# Designing a minibinder against a DUF3828 domain-containing protein

The target is a DUF3828 domain-containing protein from *Pseudomonas*, and the binder is a 65-residue minibinder.

Target sequence: MARLIALFTALCLQQSLAWADTAPSAKQTTERFYTWYLKTLASDGSINPLTDKPADMKKYVADALLADLNKQASSAEGLDEDYFIKGPDYEESWVGHVKVTEQASRGNTVTEDVVLGNDVAESIDLTVELTKSADGWRISKVEGNGTDAD

Starting binder sequence: MRFRFKKKELKEKLKKWFREEGFGEEEIRELERIVDSGDFPRLRSYVREKLKVDTKEYREFLASQ

Computed backbone of the complex, before any changes:
Amino acid sequence: MARLIALFTALCLQQSLAWADTAPSAKQTTERFYTWYLKTLASDGSINPLTDKPADMKKYVADALLADLNKQASSAEGLDEDYFIKGPDYEESWVGHVKVTEQASRGNTVTEDVVLGNDVAESIDLTVELTKSADGWRISKVEGNGTDAD
Amino acid sequence: MRFRFKKKELKEKLKKWFREEGFGEEEIRELERIVDSGDFPRLRSYVREKLKVDTKEYREFLASQ
Repeated sequence: MARLIALFTALCLQQSLAWADTAPSAKQTTERFYTWYLKTLASDGSINPLTDKPADMKKYVADALLADLNKQASSAEGLDEDYFIKGPDYEESWVGHVKVTEQASRGNTVTEDVVLGNDVAESIDLTVELTKSADGWRISKVEGNGTDAD
Repeated sequence: MRFRFKKKELKEKLKKWFREEGFGEEEIRELERIVDSGDFPRLRSYVREKLKVDTKEYREFLASQ
């Protein structure tokens, strides 16, 4: 009896641990997104993740944000910048250097500071908001933290 | 904001660079279309191909703006 109870308990604990290990936090979602996003930009192709990798984008980014960005990308004006890095291009020093710090958590929303890069001269600071849905955390907003000169 | 560089300013500076390198209106119109669309991975590829610059040189151009 004691051996059977311990075996069932171990099986339940194993399943619980596996479930927890496969359900990413808001921080892990952001880390995985930017790690993948930057590697994709750095690849040999002219890959635009927003338009060329929609299935991958949906893993990390909220449907409403993707719909809005794709509408803008298809418009006559197009996009003014890469929305997720708030600029026209990435830096090679950002690849593999993603630092996420949670700033606030309220209900189903998390706000994070994200630093891309390991060199103060080339790094960028972003504010990233995630919203929790039935399928997990998704990036719902990205803002730059830089100084506005006008 | 390290990216105070607006799309319009980027476009004009890249067009100037292309003209200085001797590119004609067809190449400059294609450059304009790429910048206007906001397809920045394609823009990088196009600029590197036409100007024969590597990623470091392109990045330095962007940073100097």

The structures and the direction of every change in binding were computed; no measurement has confirmed them.

## Helices 3 and 4 beside the target's D89–E91 stretch

The first round combined D36F + R44L, with the starting design as the reference. D36, in the binder's helix 2, sat at the margin of the target's E77, G78 and L79. R44, in helix 3, did much more: its side chain hydrogen-bonded to the backbone of the target's L41 and to Y90, and it formed a salt bridge with D89. Predicted binding was weaker with the pair, and the reference stayed as it was. The model no longer gave a trustworthy placement for the binder. Leucine carries no charge to answer D89, which probably contributed, though D36F may have too.

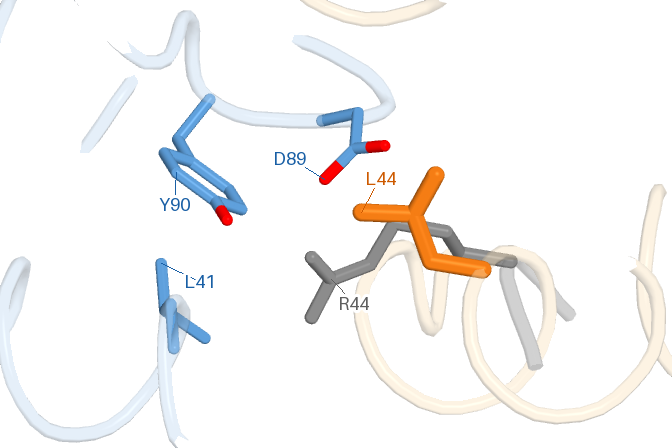
R44L laid onto the earlier design's pose, near the target's L41, D89 and Y90 (old side chain gray, new one orange, target residues blue). The close-ups each come from a single predicted structure, whose polar contacts are dashed; the text follows the consensus of the predictions, so the two can differ.

The second round paired K8E + R59H. K8, in helix 1, had no steady contact with the target. R59, in helix 4, packed against the target's E91 and formed salt bridges with E91 and E122. Predicted binding came out far stronger, so both mutations were carried into the reference. H59 now hydrogen-bonded to the target's D89 and to the backbone of Y90, and packed against Y90, while R44 lost its hydrogen bond to Y90. Histidine is both polar and aromatic, which plausibly suits a tyrosine beside an acid. E8 still touched nothing steadily, so its share of the gain is unknown.

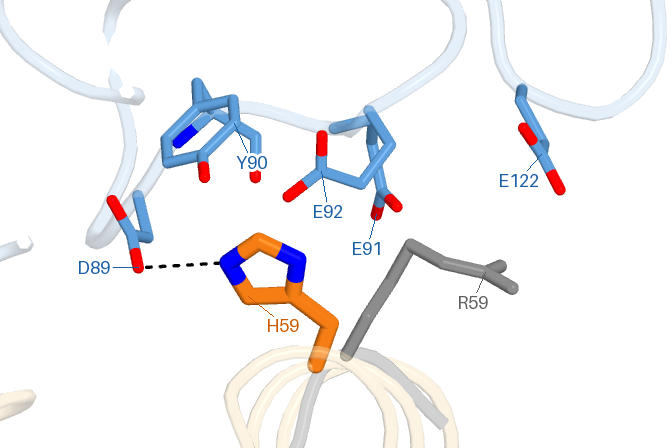
R59H, with the target's D89, Y90, E91, E92 and E122.

## The N-terminal loop and the start of helix 3

M1E came next, at the tip of the binder's N-terminal loop, where M1 only grazed the target's N145. Predicted binding was essentially unchanged, and the mutation was not kept. E1 made no steady contact, and the neighbouring R2 lost its packing against the target's I124. With so slight a contact at the start, there was probably little for M1 to lose.

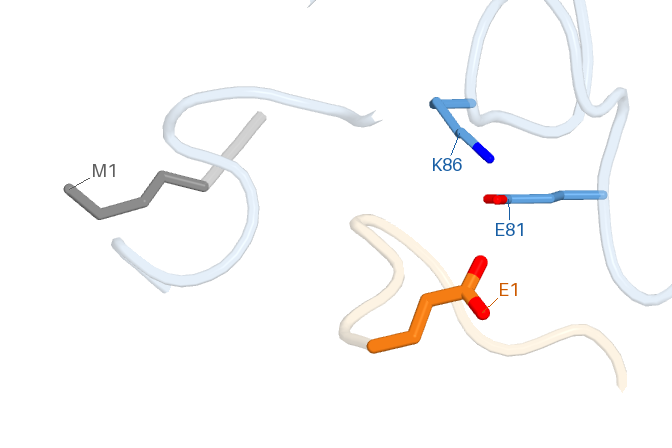
M1E, with the old binder laid onto the new pose, near the target's E81 and K86.

The following round tested F3L + P41A. F3, in the N-terminal loop, packed against the target's K86 and G87; P41, in helix 3, lay against S46, I47 and N48. The pair made predicted binding far weaker, and the reference was retained. L3 had no steady contact, and A41 kept only S46. R2's packing on I124 and the hydrogen bond from D39 to N48 also went. Both new side chains are smaller, which may have left too little contact surface, but the two effects cannot be separated.

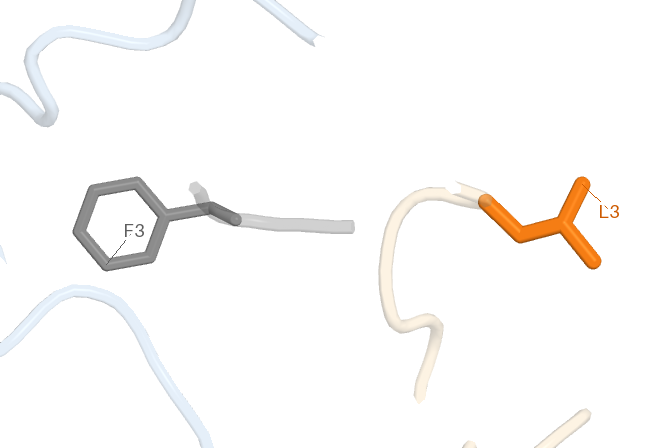
F3L, with the old binder laid onto the new pose; no target residue is close enough to be drawn.

F5L + F40P replaced two phenylalanines at once. F5, in the N-terminal loop, packed against the target's E81, G87 and P88, while F40, in helix 3, covered D80, E81 and P88. Far weaker binding was predicted, and neither mutation was carried forward. The modelled complex lost its reliable pose. Proline at 40 removes an aromatic ring and also restricts the backbone, so it is a plausible cause, but this pair alone could not show which mutation mattered.

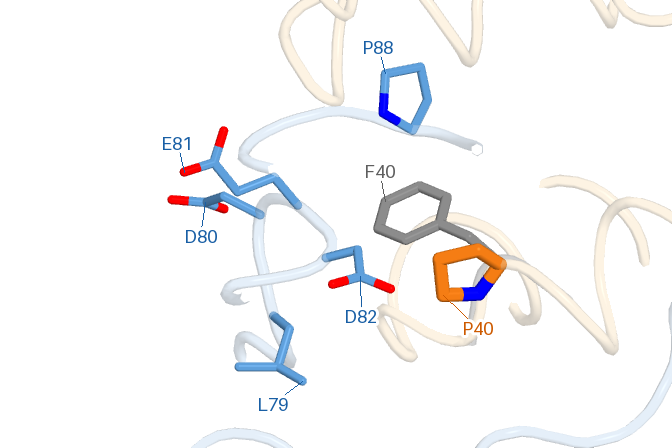
F40P laid onto the earlier design's pose, near the target's L79, D80, E81, D82 and P88.

Another pair, F3Q + F40M, again altered the F3 contacts with the target's K86 and G87 and the F40 contacts with D80, E81 and P88. The prediction was much weaker binding, so the reference did not move. No dependable placement emerged. Both mutations give up an aromatic ring, a likely but shared reason.

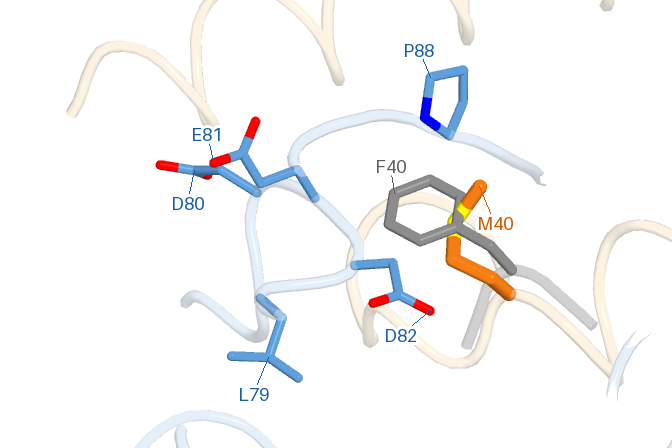
F40M laid onto the earlier design's pose, near the target's L79, D80, E81, D82 and P88.

F3Y + F40H changed the same two positions, starting from the same contacts, but kept a ring at each. Even so, predicted binding fell far below the reference, which stood. Once more the binder's position could not be modelled with confidence. Tyrosine and histidine are both more polar than phenylalanine, which may suit these packed positions poorly; the pair does not say which one did the harm.

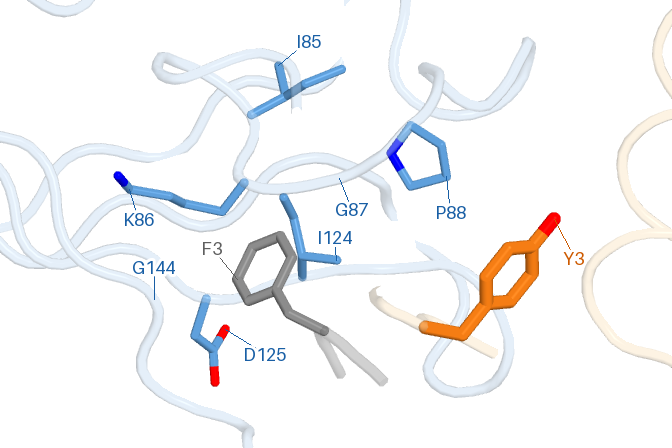
F3Y, with the target's I85, K86, G87, P88, I124, D125 and G144.

## The turn between helices 2 and 3

D36N + G38A moved to the turn facing the target's L79. D36 made only marginal contact with E77, G78 and L79, and G38 only brushed L79. There was no clear change in predicted binding, and the reference was kept. The pose shifted: N36 stayed marginal, near E77 and G78, while A38 packed against L79. M1 gained packing on G87 and W94 and a backbone-to-backbone hydrogen bond with S123. Against that, R2 lost I124, K7 lost its salt bridge with D80, and S37 lost its backbone pairing with L79. Gains and losses may simply have offset each other.

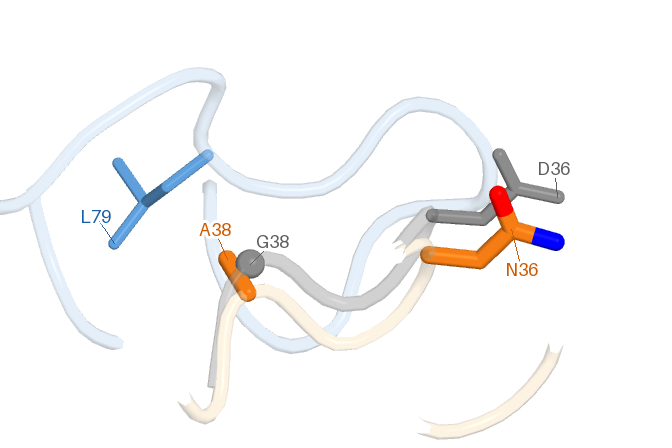
D36N and G38A, with the target's L79.

R2K + D39P joined two loop positions. R2 packed against the target's I124, and D39 hydrogen-bonded to N48 and packed on it. Predicted binding was far weaker, and the reference remained in place. The new contacts could not be read, because the pose was no longer reliable. Proline's side chain cannot replace the aspartate's hydrogen bond, a probable factor, whereas R2K at least preserves the positive charge. The two were not tested apart.

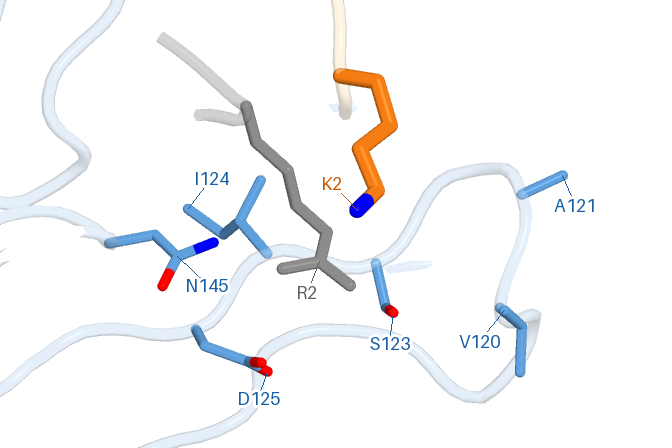
R2K laid onto the earlier design's pose, near the target's V120, A121, S123, I124, D125 and N145.

## Helix 3 against the S46–N48 loop

P41T was tested alone, at the helix 3 position that packed on the target's S46, I47 and N48. The result was a large predicted loss of binding, and P41 stayed. The model lost its confident placement of the binder. Threonine is more polar than proline, which may make it a poorer partner for I47.

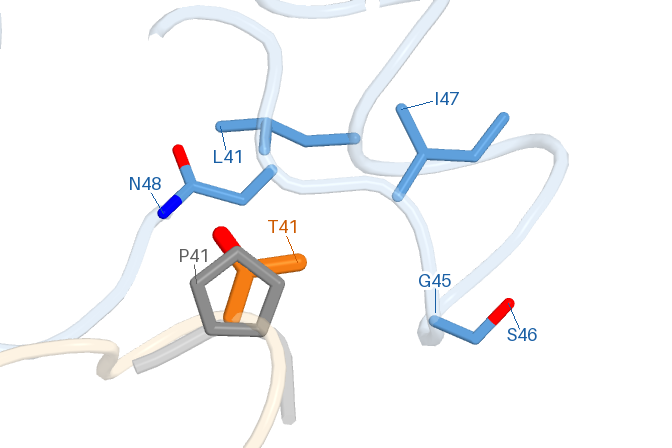
P41T, with the target's L41, G45, S46, I47 and N48.

R48N + L62N altered two residues with little visible role. R48, in helix 3, hovered near the target's D44, and L62, in helix 4, near D89. Predicted binding was nonetheless far weaker, and the reference was unchanged. The binder could no longer be placed reliably. Contacts this slight do not explain so large a loss.

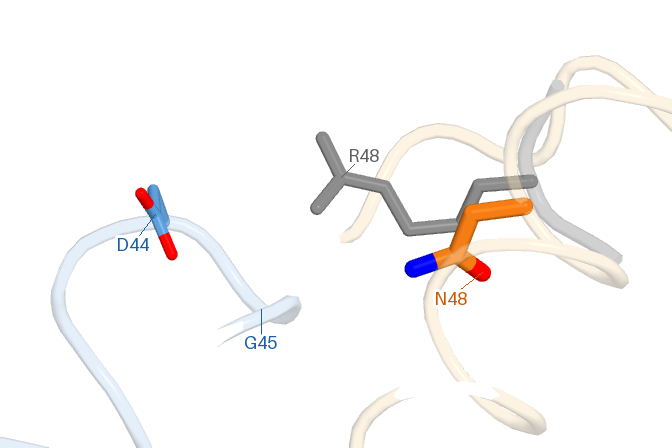
R48N laid onto the earlier design's pose, near the target's D44 and G45.

G38W returned to the turn, putting the largest natural side chain where glycine had only brushed the target's L79. Much weaker binding was predicted, so glycine remained. The pose again became unreliable. Tryptophan is probably too bulky here, given that alanine, tested alongside D36N, had caused no clear loss.

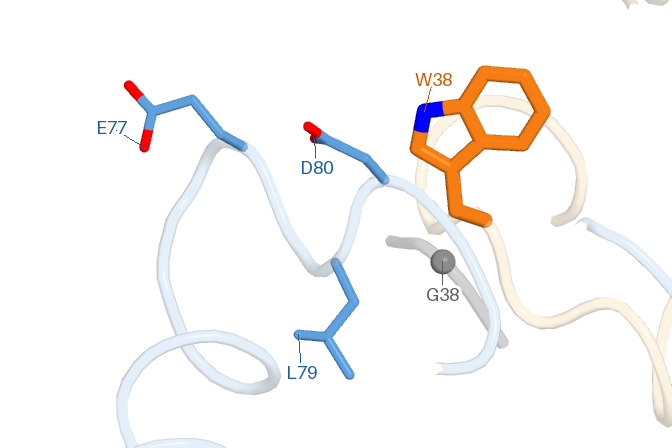
G38W, with the target's E77, L79 and D80.

P41N put a polar amide in place of the proline that packed on S46, I47 and N48. Predicted binding was again far weaker, and the mutation was dropped. This time the model did settle on a pose, though a shifted one. N41 packed on the target's L41 and I47 and hydrogen-bonded to the backbone of I47; R2 packed on E122 and formed a salt bridge with it, and F3 packed on D89. Lost were R2's packing on I124, S37's backbone pairing with L79 and D39's hydrogen bond to N48. The new polar contacts apparently did not repay those losses.

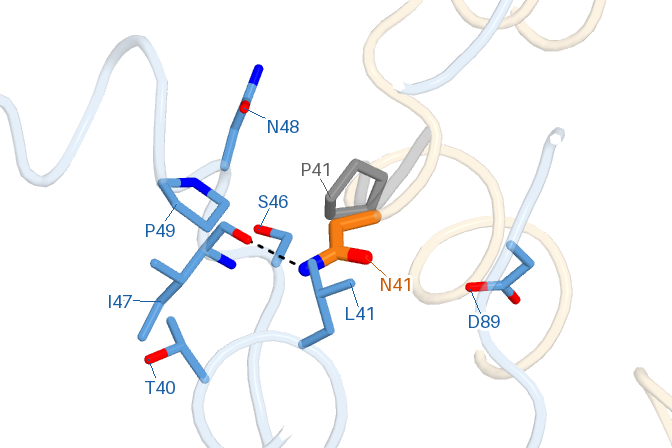
P41N, with the target's T40, L41, S46, I47, N48, P49 and D89.

## D39, T55 and R44 around the target's acidic patch

D39E + T55R came next. D39 hydrogen-bonded to the target's N48 and packed on it; T55, in helix 4, only skirted Y90 and E92. The pair was predicted to bind far more weakly, and the reference held. No trustworthy pose remained. Glutamate keeps the charge of aspartate but is longer, which may misplace it beside N48. Arginine near E92 looks reasonable on charge alone, so the contacts do not settle which mutation was at fault.

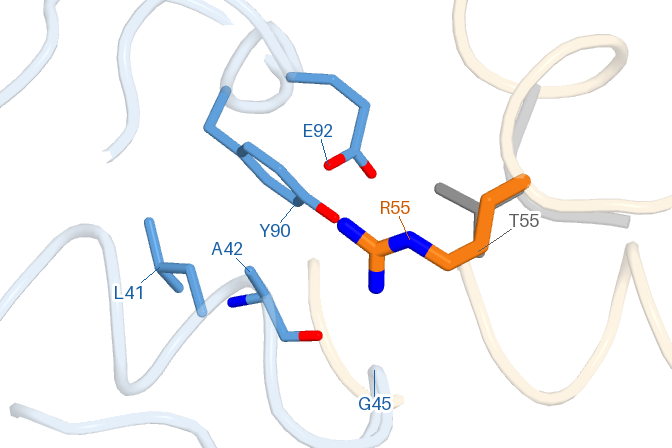
T55R laid onto the earlier design's pose, near the target's L41, A42, G45, Y90 and E92.

R44T isolated the helix 3 arginine, which hydrogen-bonded to the backbone of the target's L41, packed on D89 and Y90, and formed a salt bridge with D89. Predicted binding became far weaker, and R44 was retained. The modelled pose was no longer dependable. Threonine is short and uncharged, so it cannot replace the salt bridge.

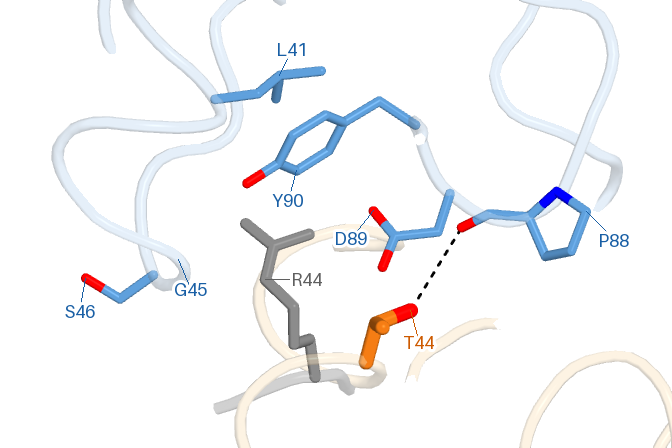
R44T, with the target's L41, G45, S46, P88, D89 and Y90.

R44Y tried a large aromatic residue at the same place, against the same contacts. Here too, far weaker binding was predicted, and the reference kept its arginine. The binder had no reliable placement. Tyrosine restores size but not positive charge, which points again to the charge opposite D89.

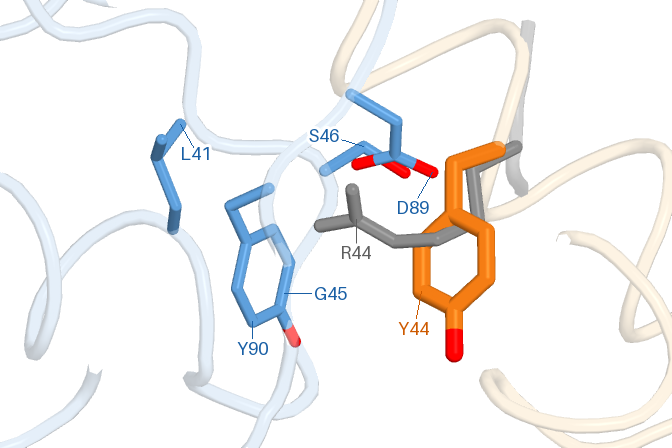
R44Y, with the target's L41, G45, S46, D89 and Y90.

## F5 and the G87–P88 loop

F5L was made on its own, replacing the N-terminal-loop phenylalanine that packed on the target's E81, G87 and P88. Predicted binding was far stronger, and F5L joined K8E and R59H in the reference. L5 itself only grazed P88, but the pose shifted: M1 now packed on G87 and W94 and formed a backbone-to-backbone hydrogen bond with E122, while R2 gave up I124. The smaller leucine may have made room for that rearrangement. Since F5L helps by itself, the earlier loss with F5L + F40P most likely came from F40P.

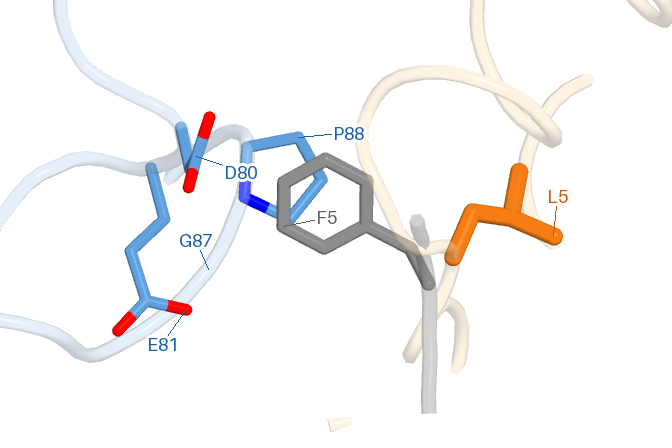
F5L, with the target's D80, E81, G87 and P88.

## The overall best design

The best design carries K8E, R59H and F5L, and its predicted binding is far stronger than that of the starting binder.

Final binder sequence: MRFRLKKEELKEKLKKWFREEGFGEEEIRELERIVDSGDFPRLRSYVREKLKVDTKEYHEFLASQ

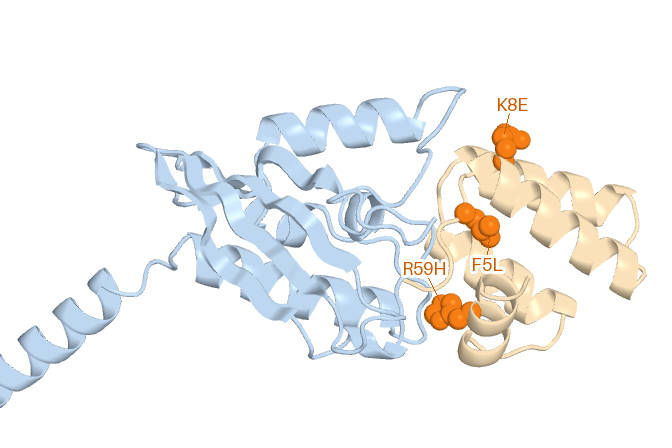
The whole final complex, with the target pale blue, the binder pale orange, and the side chains that differ from the start shown as orange spheres.

## What this target wants from a binder

The predictions favor a positive charge where the target is acidic. Arginine at 44 is the clearest case: leucine (in a pair), threonine and tyrosine all weakened predicted binding. In the final model, K7 also pairs with D80, and R2 with E91 and E122; K7 was never varied, and R2 only alongside D39P. At 59, histidine beside D89 and Y90 looks better than arginine, though K8E arrived with it.

Against S46, I47 and N48, proline at 41 is favored. Threonine and asparagine each failed alone, and alanine failed in a pair. D39, which reaches N48, is best left as aspartate, although both of its replacements were tested in pairs.

F40 should probably stay phenylalanine over D80, E81 and P88. Proline is the replacement most clearly to avoid; methionine and histidine were tried only with changes at F3, so the need for phenylalanine at position 3 is also less certain. More aromatic bulk is not always better, since position 5 favors leucine. Position 38, facing L79, calls for a small residue: glycine works, alanine seems tolerable, and tryptophan is best avoided.